# Side-chain swaps in a minibinder against N-alpha-acetyltransferase 40

The target was N-alpha-acetyltransferase 40 from Sordariomycetes.

Target sequence: MSLIRPTCMSDGDLEACYILVEETSGEDYRTSSLGWHPATKKKEMRSPDLRYILVKDSKDHIKGFTSFMPTFENHGPVVYCYEIHLKPELQGTGLGKKLMGYFTDVAENIPSVEKAMLTCFVSNKSALKFYEKLGFAKDDYSPRERKLRGGKVVIPDYVILSRQTTSKRVEASRAHEPGLR

Starting minibinder: MSEDLEDWKEFFREPEIEFYENVEGKKLRFRLRRKGKNVEIRVFFAPGPVPLLPTFYYDEIKKELTLEVGGLKLSKEQLEKLKEKVQEVLRRQ

Computed backbone of the complex, before any changes:
Amino acid sequence: MSLIRPTCMSDGDLEACYILVEETSGEDYRTSSLGWHPATKKKEMRSPDLRYILVKDSKDHIKGFTSFMPTFENHGPVVYCYEIHLKPELQGTGLGKKLMGYFTDVAENIPSVEKAMLTCFVSNKSALKFYEKLGFAKDDYSPRERKLRGGKVVIPDYVILSRQTTSKRVEASRAHEPGLR
Amino acid sequence: MSEDLEDWKEFFREPEIEFYENVEGKKLRFRLRRKGKNVEIRVFFAPGPVPLLPTFYYDEIKKELTLEVGGLKLSKEQLEKLKEKVQEVLRRQ
């Protein structure tokens, strides 16, 4: 598996990835506060900052993919998993763990990167458990419940999950021991 | 590490100028980096990385009287401040 820029992907492969997102998560998006915005999603999927890993069958048909990007979260440099999707017949096969492994390896191999991050719908309990087993936990800056005027509480329908890189974990340990540099 | 990620190492390099603005009730983070005689302007929500916001280059916007970022319109004063910060970056070499 290799990293591919969207500018090096065919229009057909990008469209197949878009269709897979809608197939596997479109309803989750439509029923969430994020919504489903086809034109915006397609434009974002062509962002030059993204890198794709494609899963193809022997006939070159897209069966799964992940895409991720560099960004900043609360002033810290991170690698963010933008999308990860598998056709139903590939789910539960260990391939999702392998794709996540490539994503987290990229984050580990960029020295300045502090975290690997992603967004997960709260309703997707199996995905939450899957990410937890891979060492992800709720990020400190994940959306929190909000109180509206009149006492009504709005509960977020997604959570931001993160995992610190090895270098960041070492740096955090040194910060608890003043004078060590 | 793949050579495909070399531009990501540049992405993470410290900006010459970083500042924040509240635009239509949202806090935006601006990171300005010199690119030859031009200036790259990257904009992020603070907090949160999503949705993806566009990258601007000063040469593309220097004559604009208005600017929208992610559907949020900068005030005239905020756009003038952004342009002033760009000139500060260019003055630093």

All structures were computer models, and effects on binding were predicted from their interfaces rather than measured.

## 1. F12→L/R42→Q

Swapping F12→L/R42→Q, in helix 1 and strand 3 of the binder, left predicted affinity about the same. Leucine kept the phenylalanine's contacts with target P70, P77 and V113, gave up F72 and I110, and reached T71. Neutral glutamine only grazed target D49, where arginine had formed a salt bridge. The binder shifted, apparently accommodating both swaps, and the starting design remained the current lead.

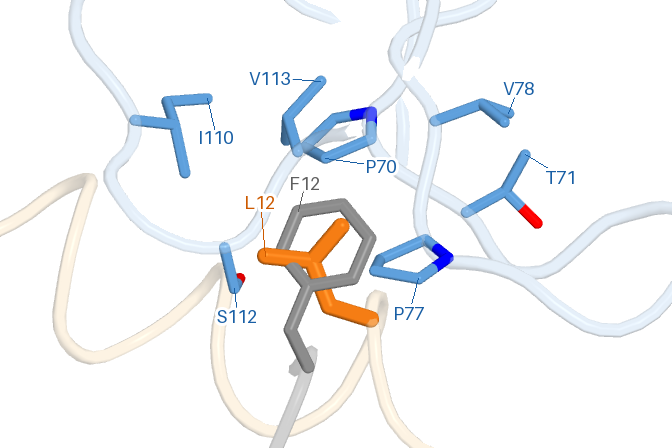
Binder F12→L with target P70, P77 and V113, showing the old side chain in gray, the new one in orange and target residues in blue. These views use one predicted model apiece and draw its polar contacts as dashes; the discussion ignores those that don't recur across predictions.

## 2. L5→D

Predicted affinity was essentially unchanged by L5→D in helix 1. Leucine had rested against target L3 and V106, whereas aspartate, a poor partner for those hydrocarbon side chains, made no lasting contact. As the pose moved, binder D4 and W8 lost hydrogen bonds, but binder R29 gained a salt bridge to target E73, which may have helped compensate.

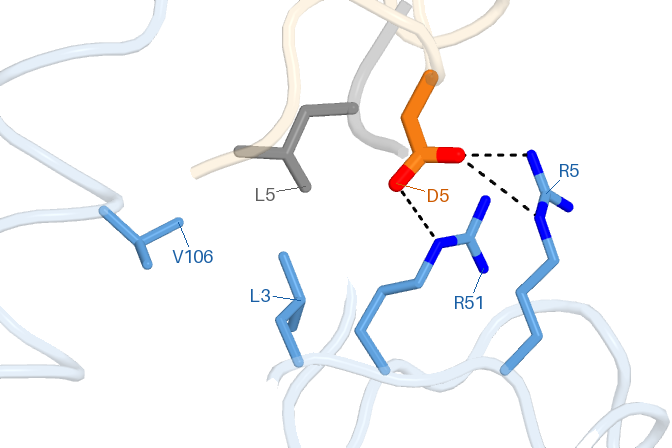
Binder L5→D near target L3, R5, R51 and V106.

## 3. W8→M

The helix 1 mutant W8→M roughly matched the current lead in predicted affinity. Methionine could not reproduce the indole's hydrogen bond to the backbone of target D49, and contact with M69 also lapsed. In a shifted pose it still lay among target R51, F68, P70, V79, V106 and I110, suggesting that a flexible nonpolar chain was enough for this largely hydrophobic patch.

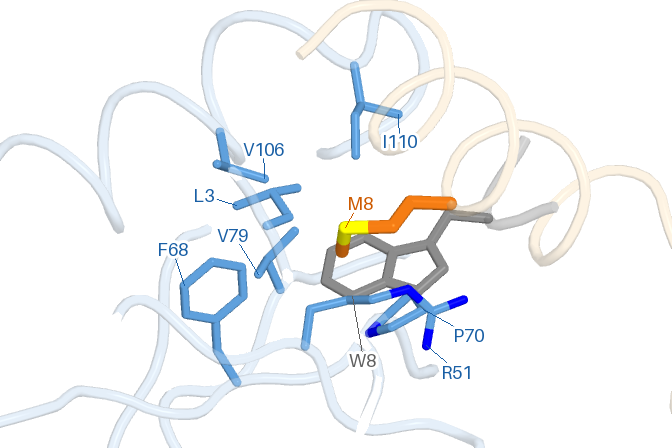
Binder W8→M among target R51, F68, P70, V79, V106 and I110.

## 4. E3→Y

Introducing E3→Y into helix 1 made no appreciable difference to predicted affinity. Glutamate had only brushed target R5, while tyrosine lay against L3 and V106 and hydrogen-bonded to D105. Binder D4 meanwhile lost its backbone hydrogen bond to target R5. The new contacts brought no net benefit, and the swap was dropped.

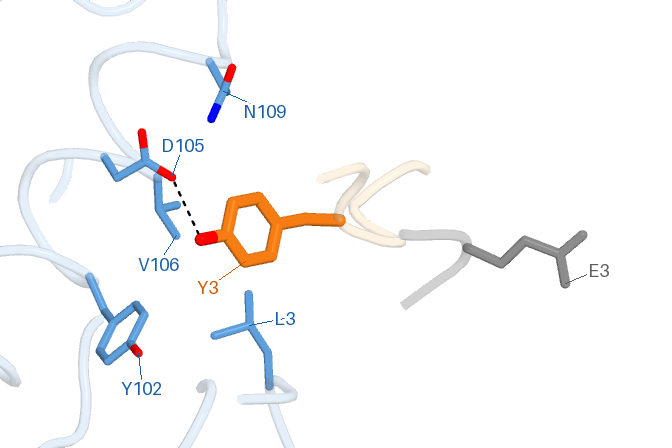
Binder E3→Y near target L3, D105 and V106, with the old binder superimposed on the new pose.

## 5. F11→L

With F11→L in helix 1, predicted affinity increased. Phenylalanine had contacted target P70, T71 and F72, whereas the smaller leucine sat against D49 and P70. The binder repositioned, bringing its E14 against target F72 and its L5 from target L3 to I110. Binder D4 traded backbone hydrogen bonds for a salt bridge to target R51. Removing the ring may have let the helix and the following loop settle more favorably. This mutant became the current lead.

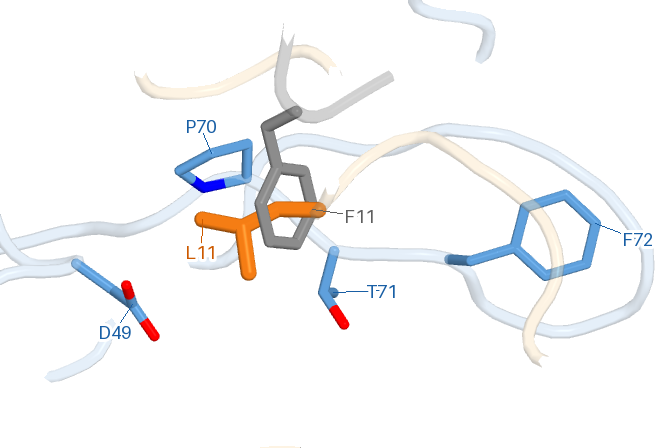
Binder F11→L beside target D49, P70, T71 and F72.

## 6. V50→L

The loop swap V50→L, made on the new lead, had little effect on predicted affinity. Valine had touched target M69 and Y82, and the longer leucine retained only Y82, while binder L53 picked up target K43. The extra carbon appeared to redistribute packing without improving it.

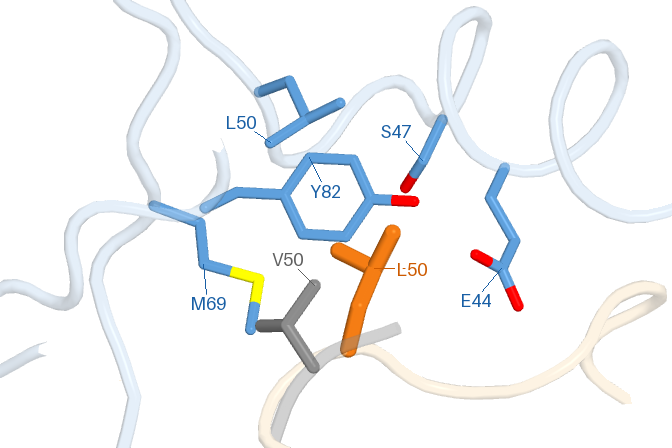
Binder V50→L near target E44, L50, M69 and Y82.

## 7. L52→F

Predicted affinity held steady with L52→F in the same loop. In the current lead, leucine contacted target M69; phenylalanine extended this to E44 and Y82. The site evidently had room for a ring, but the broader contact gave no advantage.

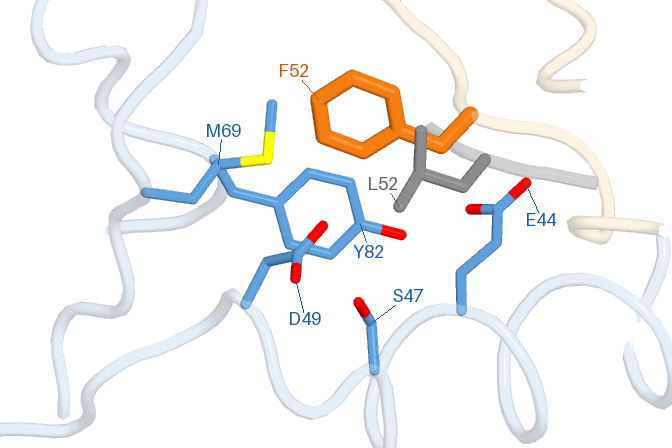
Binder L52→F with target E44, M69 and Y82.

## 8. L52→H/G70→A

The paired loop swaps L52→H/G70→A produced no clear change in predicted affinity. The more polar histidine lost leucine's packing against target M69 and only skimmed E44 and S47. Binder position 70 had no persistent target contact as either glycine or alanine. Hydrophobic packing from binder position 52 therefore seemed dispensable, at least in this combination.

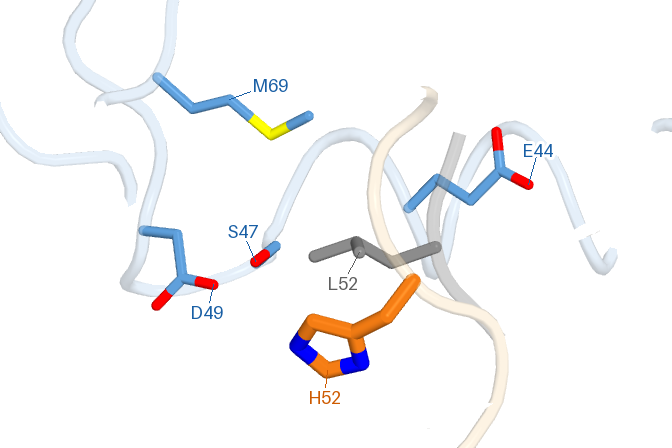
Binder L52→H near target E44, S47, D49 and M69.

## 9. P15→A

Predicted affinity decreased sharply with P15→A, in the loop after helix 1. Proline had rested against target F72, but the mutant could not be placed reliably on the target, so its contacts were uncertain. Proline both packs well against aromatic rings and restricts the backbone, and alanine may have left this loop less able to hold its shape. The swap was rejected.

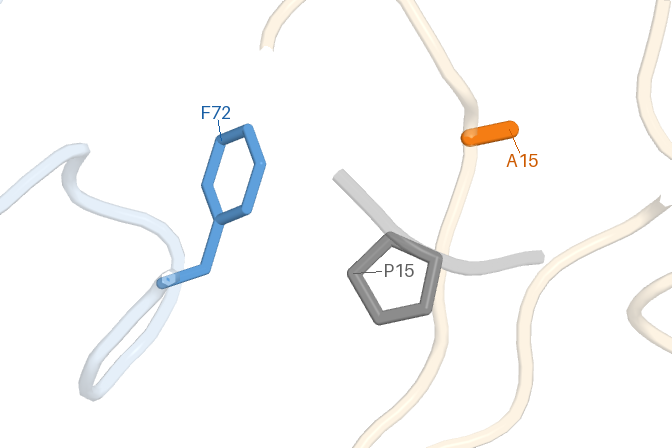
Binder P15→A with target F72.

## 10. D7→W/P47→I

Combining D7→W/P47→I, in helix 1 and the loop after strand 3, decreased predicted affinity. Tryptophan lay against target R51 and P70 but could not replace the aspartate's salt bridges to R5 and R51. Binder D4 also lost its bridge to target R51. Isoleucine preserved the proline's contact with target Y158 and added a backbone hydrogen bond to it. Lost charge pairing was a plausible cause of the decrease, although neither swap was tested alone.

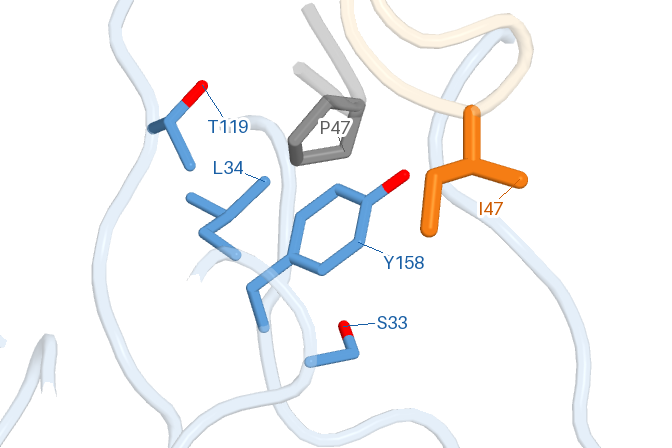
Binder P47→I near target S33, L34, T119 and Y158.

## 11. R13→K/P51→I

The loop mutant R13→K/P51→I stayed level with the current lead in predicted affinity. Lysine, like arginine, scarcely reached target F72. Isoleucine found a nonpolar partner in target L34, where proline had made no stable contact. Binder P49 exchanged target Y80 for L34 and T119. Binder P15 also lost contact with target F72, hinting that the penalty in mutant 9 involved more than that contact alone.

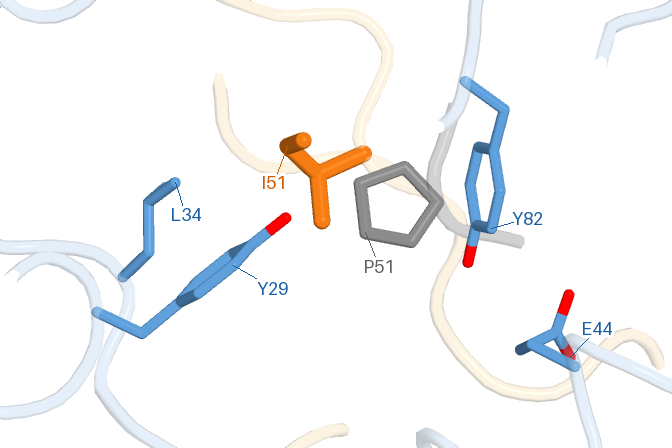
Binder P51→I with target Y29, L34, E44 and Y82.

## 12. P51→S

No notable change in predicted affinity followed P51→S. The small polar serine made only glancing contact with target E44, from a position where proline had no regular partner, and binder W8 gained target F68. This part of the loop did not appear to depend on proline's rigidity.

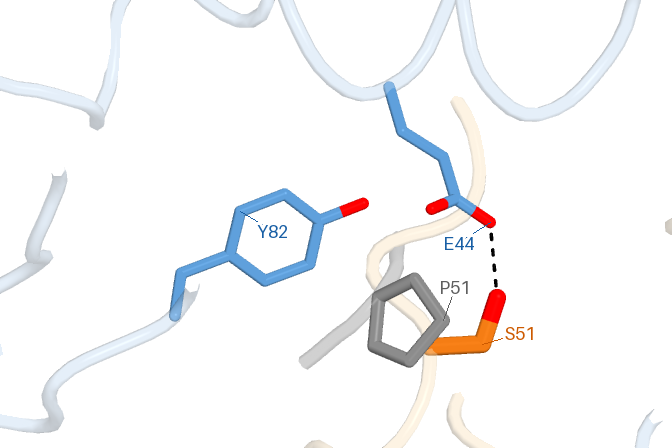
Binder P51→S near target E44 and Y82.

## 13. P51→I

On its own, P51→I left predicted affinity much as it was. Unlike proline, isoleucine packed against target L34 and E44, and neighboring binder V50 gained a backbone hydrogen bond to target Y82. Proline, serine and isoleucine thus fared alike despite their different contacts, and the current lead kept proline.

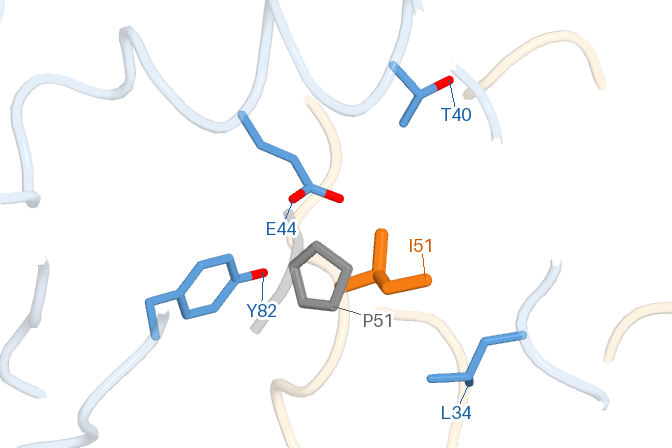
Binder P51→I beside target L34, T40, E44 and Y82.

## 14. F12→L/L52→F

Predicted affinity was again similar with F12→L/L52→F. In helix 1, leucine retained target P70, P77 and V113 but fell short of I110. In the loop, phenylalanine met target T40 in place of the leucine's partner, M69. Together with mutants 1 and 7, this suggested that both binder positions accepted either aliphatic or aromatic side chains.

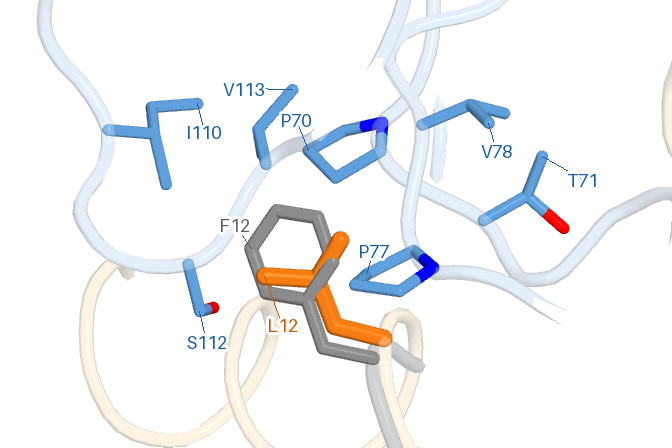
Binder F12→L among target P70, P77, I110 and V113.

## 15. D7→E/L11→F

The helix 1 swaps D7→E/L11→F led to a decrease in predicted affinity. Glutamate maintained the aspartate's salt bridges to target R5 and R51. The restored phenylalanine kept target P70 but left D49 for T71 and F72. Binder E14 and P15 lost their contacts with target F72, and binder R31 lost its hydrogen bond to target T71. The ring may have displaced these neighbors, consistent with mutant 5, though a cost from the longer acid could not be excluded.

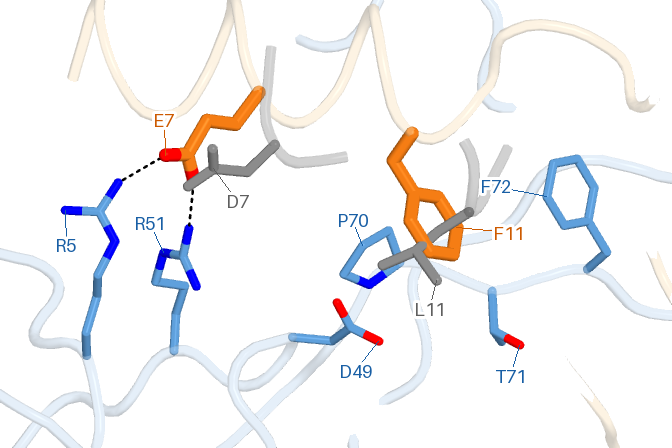
Binder D7→E/L11→F with target R5, D49, R51, P70, T71 and F72.

## 16. Q87→E

Predicted affinity increased with Q87→E in helix 2. Neither glutamine nor glutamate made sustained contact with the target, so the contacts did not explain the gain. The added negative charge might have acted indirectly, for example on the binder's own helix. The current lead now carried F11→L/Q87→E.

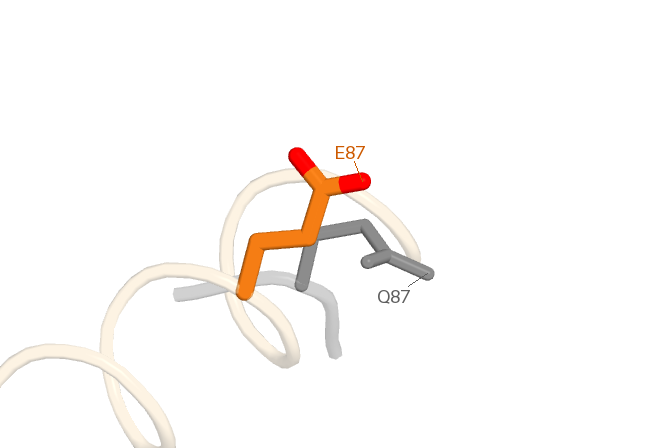
Binder Q87→E, with no target residue close enough to be drawn.

## 17. P54→I

The strand 4 swap P54→I caused a large decrease in predicted affinity. Neither residue engaged the target steadily, yet binder P49 and V50 lost their packing against target Y82 and L50, respectively. The hydrogen bond from binder W8 to the backbone of target D49 also disappeared. Proline may have held the preceding loop in position through a backbone constraint that isoleucine could not supply. The current lead was retained.

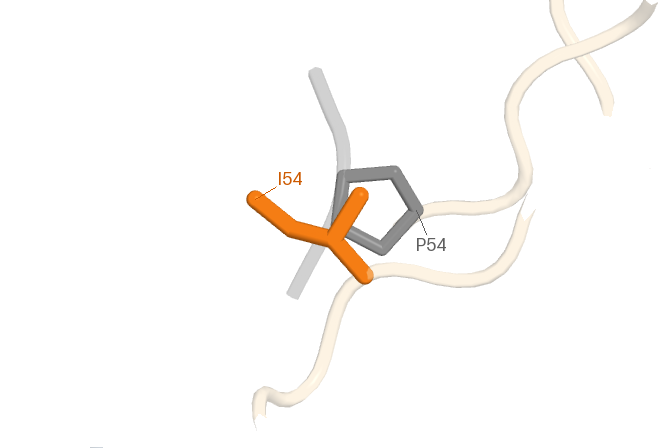
Binder P54→I, with no target residue within drawing range.

## 18. R13→I/A46→K

The loop swaps R13→I/A46→K increased predicted affinity. Isoleucine, like the arginine before it, only brushed target F72. Alanine had barely reached target Y158, whereas lysine lay along L34 and formed a salt bridge with E44, a setting suited to its hydrocarbon stem and charged tip. Binder P49 lost contact with target Y82. The lysine offered the more visible explanation, but the swaps were not separated, and both were carried forward.

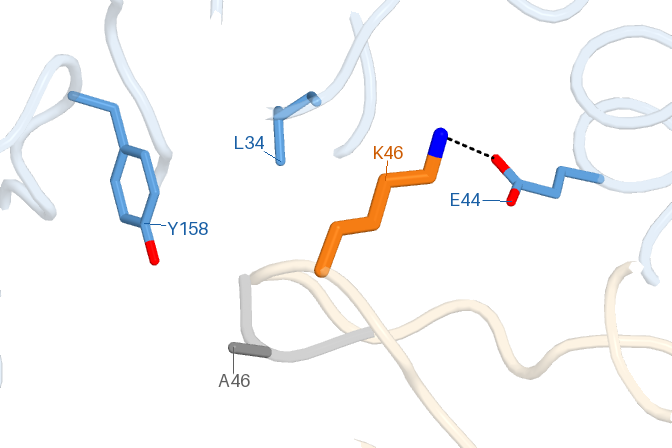
Binder A46→K with target L34, E44 and Y158.

## Final design and target preferences

The best design carried F11→L/R13→I/A46→K/Q87→E. Its predicted affinity was far above that of the starting binder, and its interface was modelled with confidence.

Final minibinder: MSEDLEDWKELFIEPEIEFYENVEGKKLRFRLRRKGKNVEIRVFFKPGPVPLLPTFYYDEIKKELTLEVGGLKLSKEQLEKLKEKVEEVLRRQ

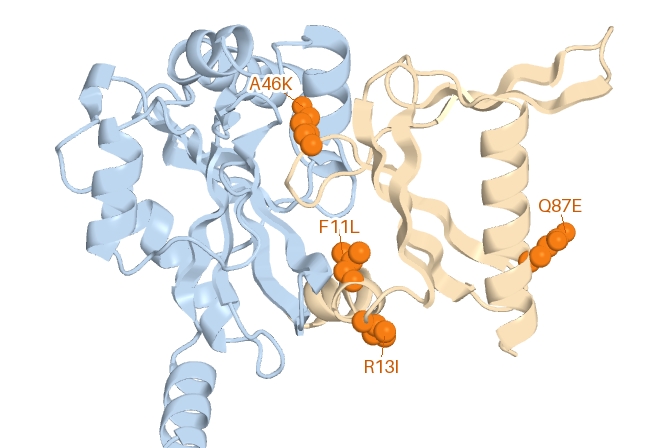
The final complex, with the target in pale blue, the binder in pale orange and side chains that differ from the start as orange spheres.

The predictions favored a first helix that combined acidic and hydrophobic side chains. Binder D4 and D7 paired with target R5 and R51, while binder W8, L11 and F12 gathered around target P70, with F12 extending to target P77, I110 and V113. Leucine was preferred to phenylalanine at binder position 11, whereas positions 8 and 12 tolerated smaller nonpolar residues. Nearby, binder E14 and P15 covered target F72. Arginines on the binder's strands met the target's acids, R29 and R31 pairing with target E73 and R42 with target D49, although that last bridge appeared dispensable in the starting design.

In the loop after strand 3, the favored design placed a long cationic side chain, K46, against target L34 and E44. Compact nonpolar residues followed: binder P47 met target T119, Y158 and I160, binder P49 met target M69, T71 and Y80, and binder V50 met target E44, L50 and Y82. Extra bulk at binder positions 50 to 52 brought no predicted gain. Glutamate was favored at binder position 87, for reasons the contacts did not reveal.

The predictions argued most strongly against replacing binder P15 or P54, each tested with a single substitute and each a likely support for loop shape. They also disfavored returning phenylalanine to position 11 and, on the weaker evidence of a double mutant, trading the acid at position 7 for a bulky neutral side chain.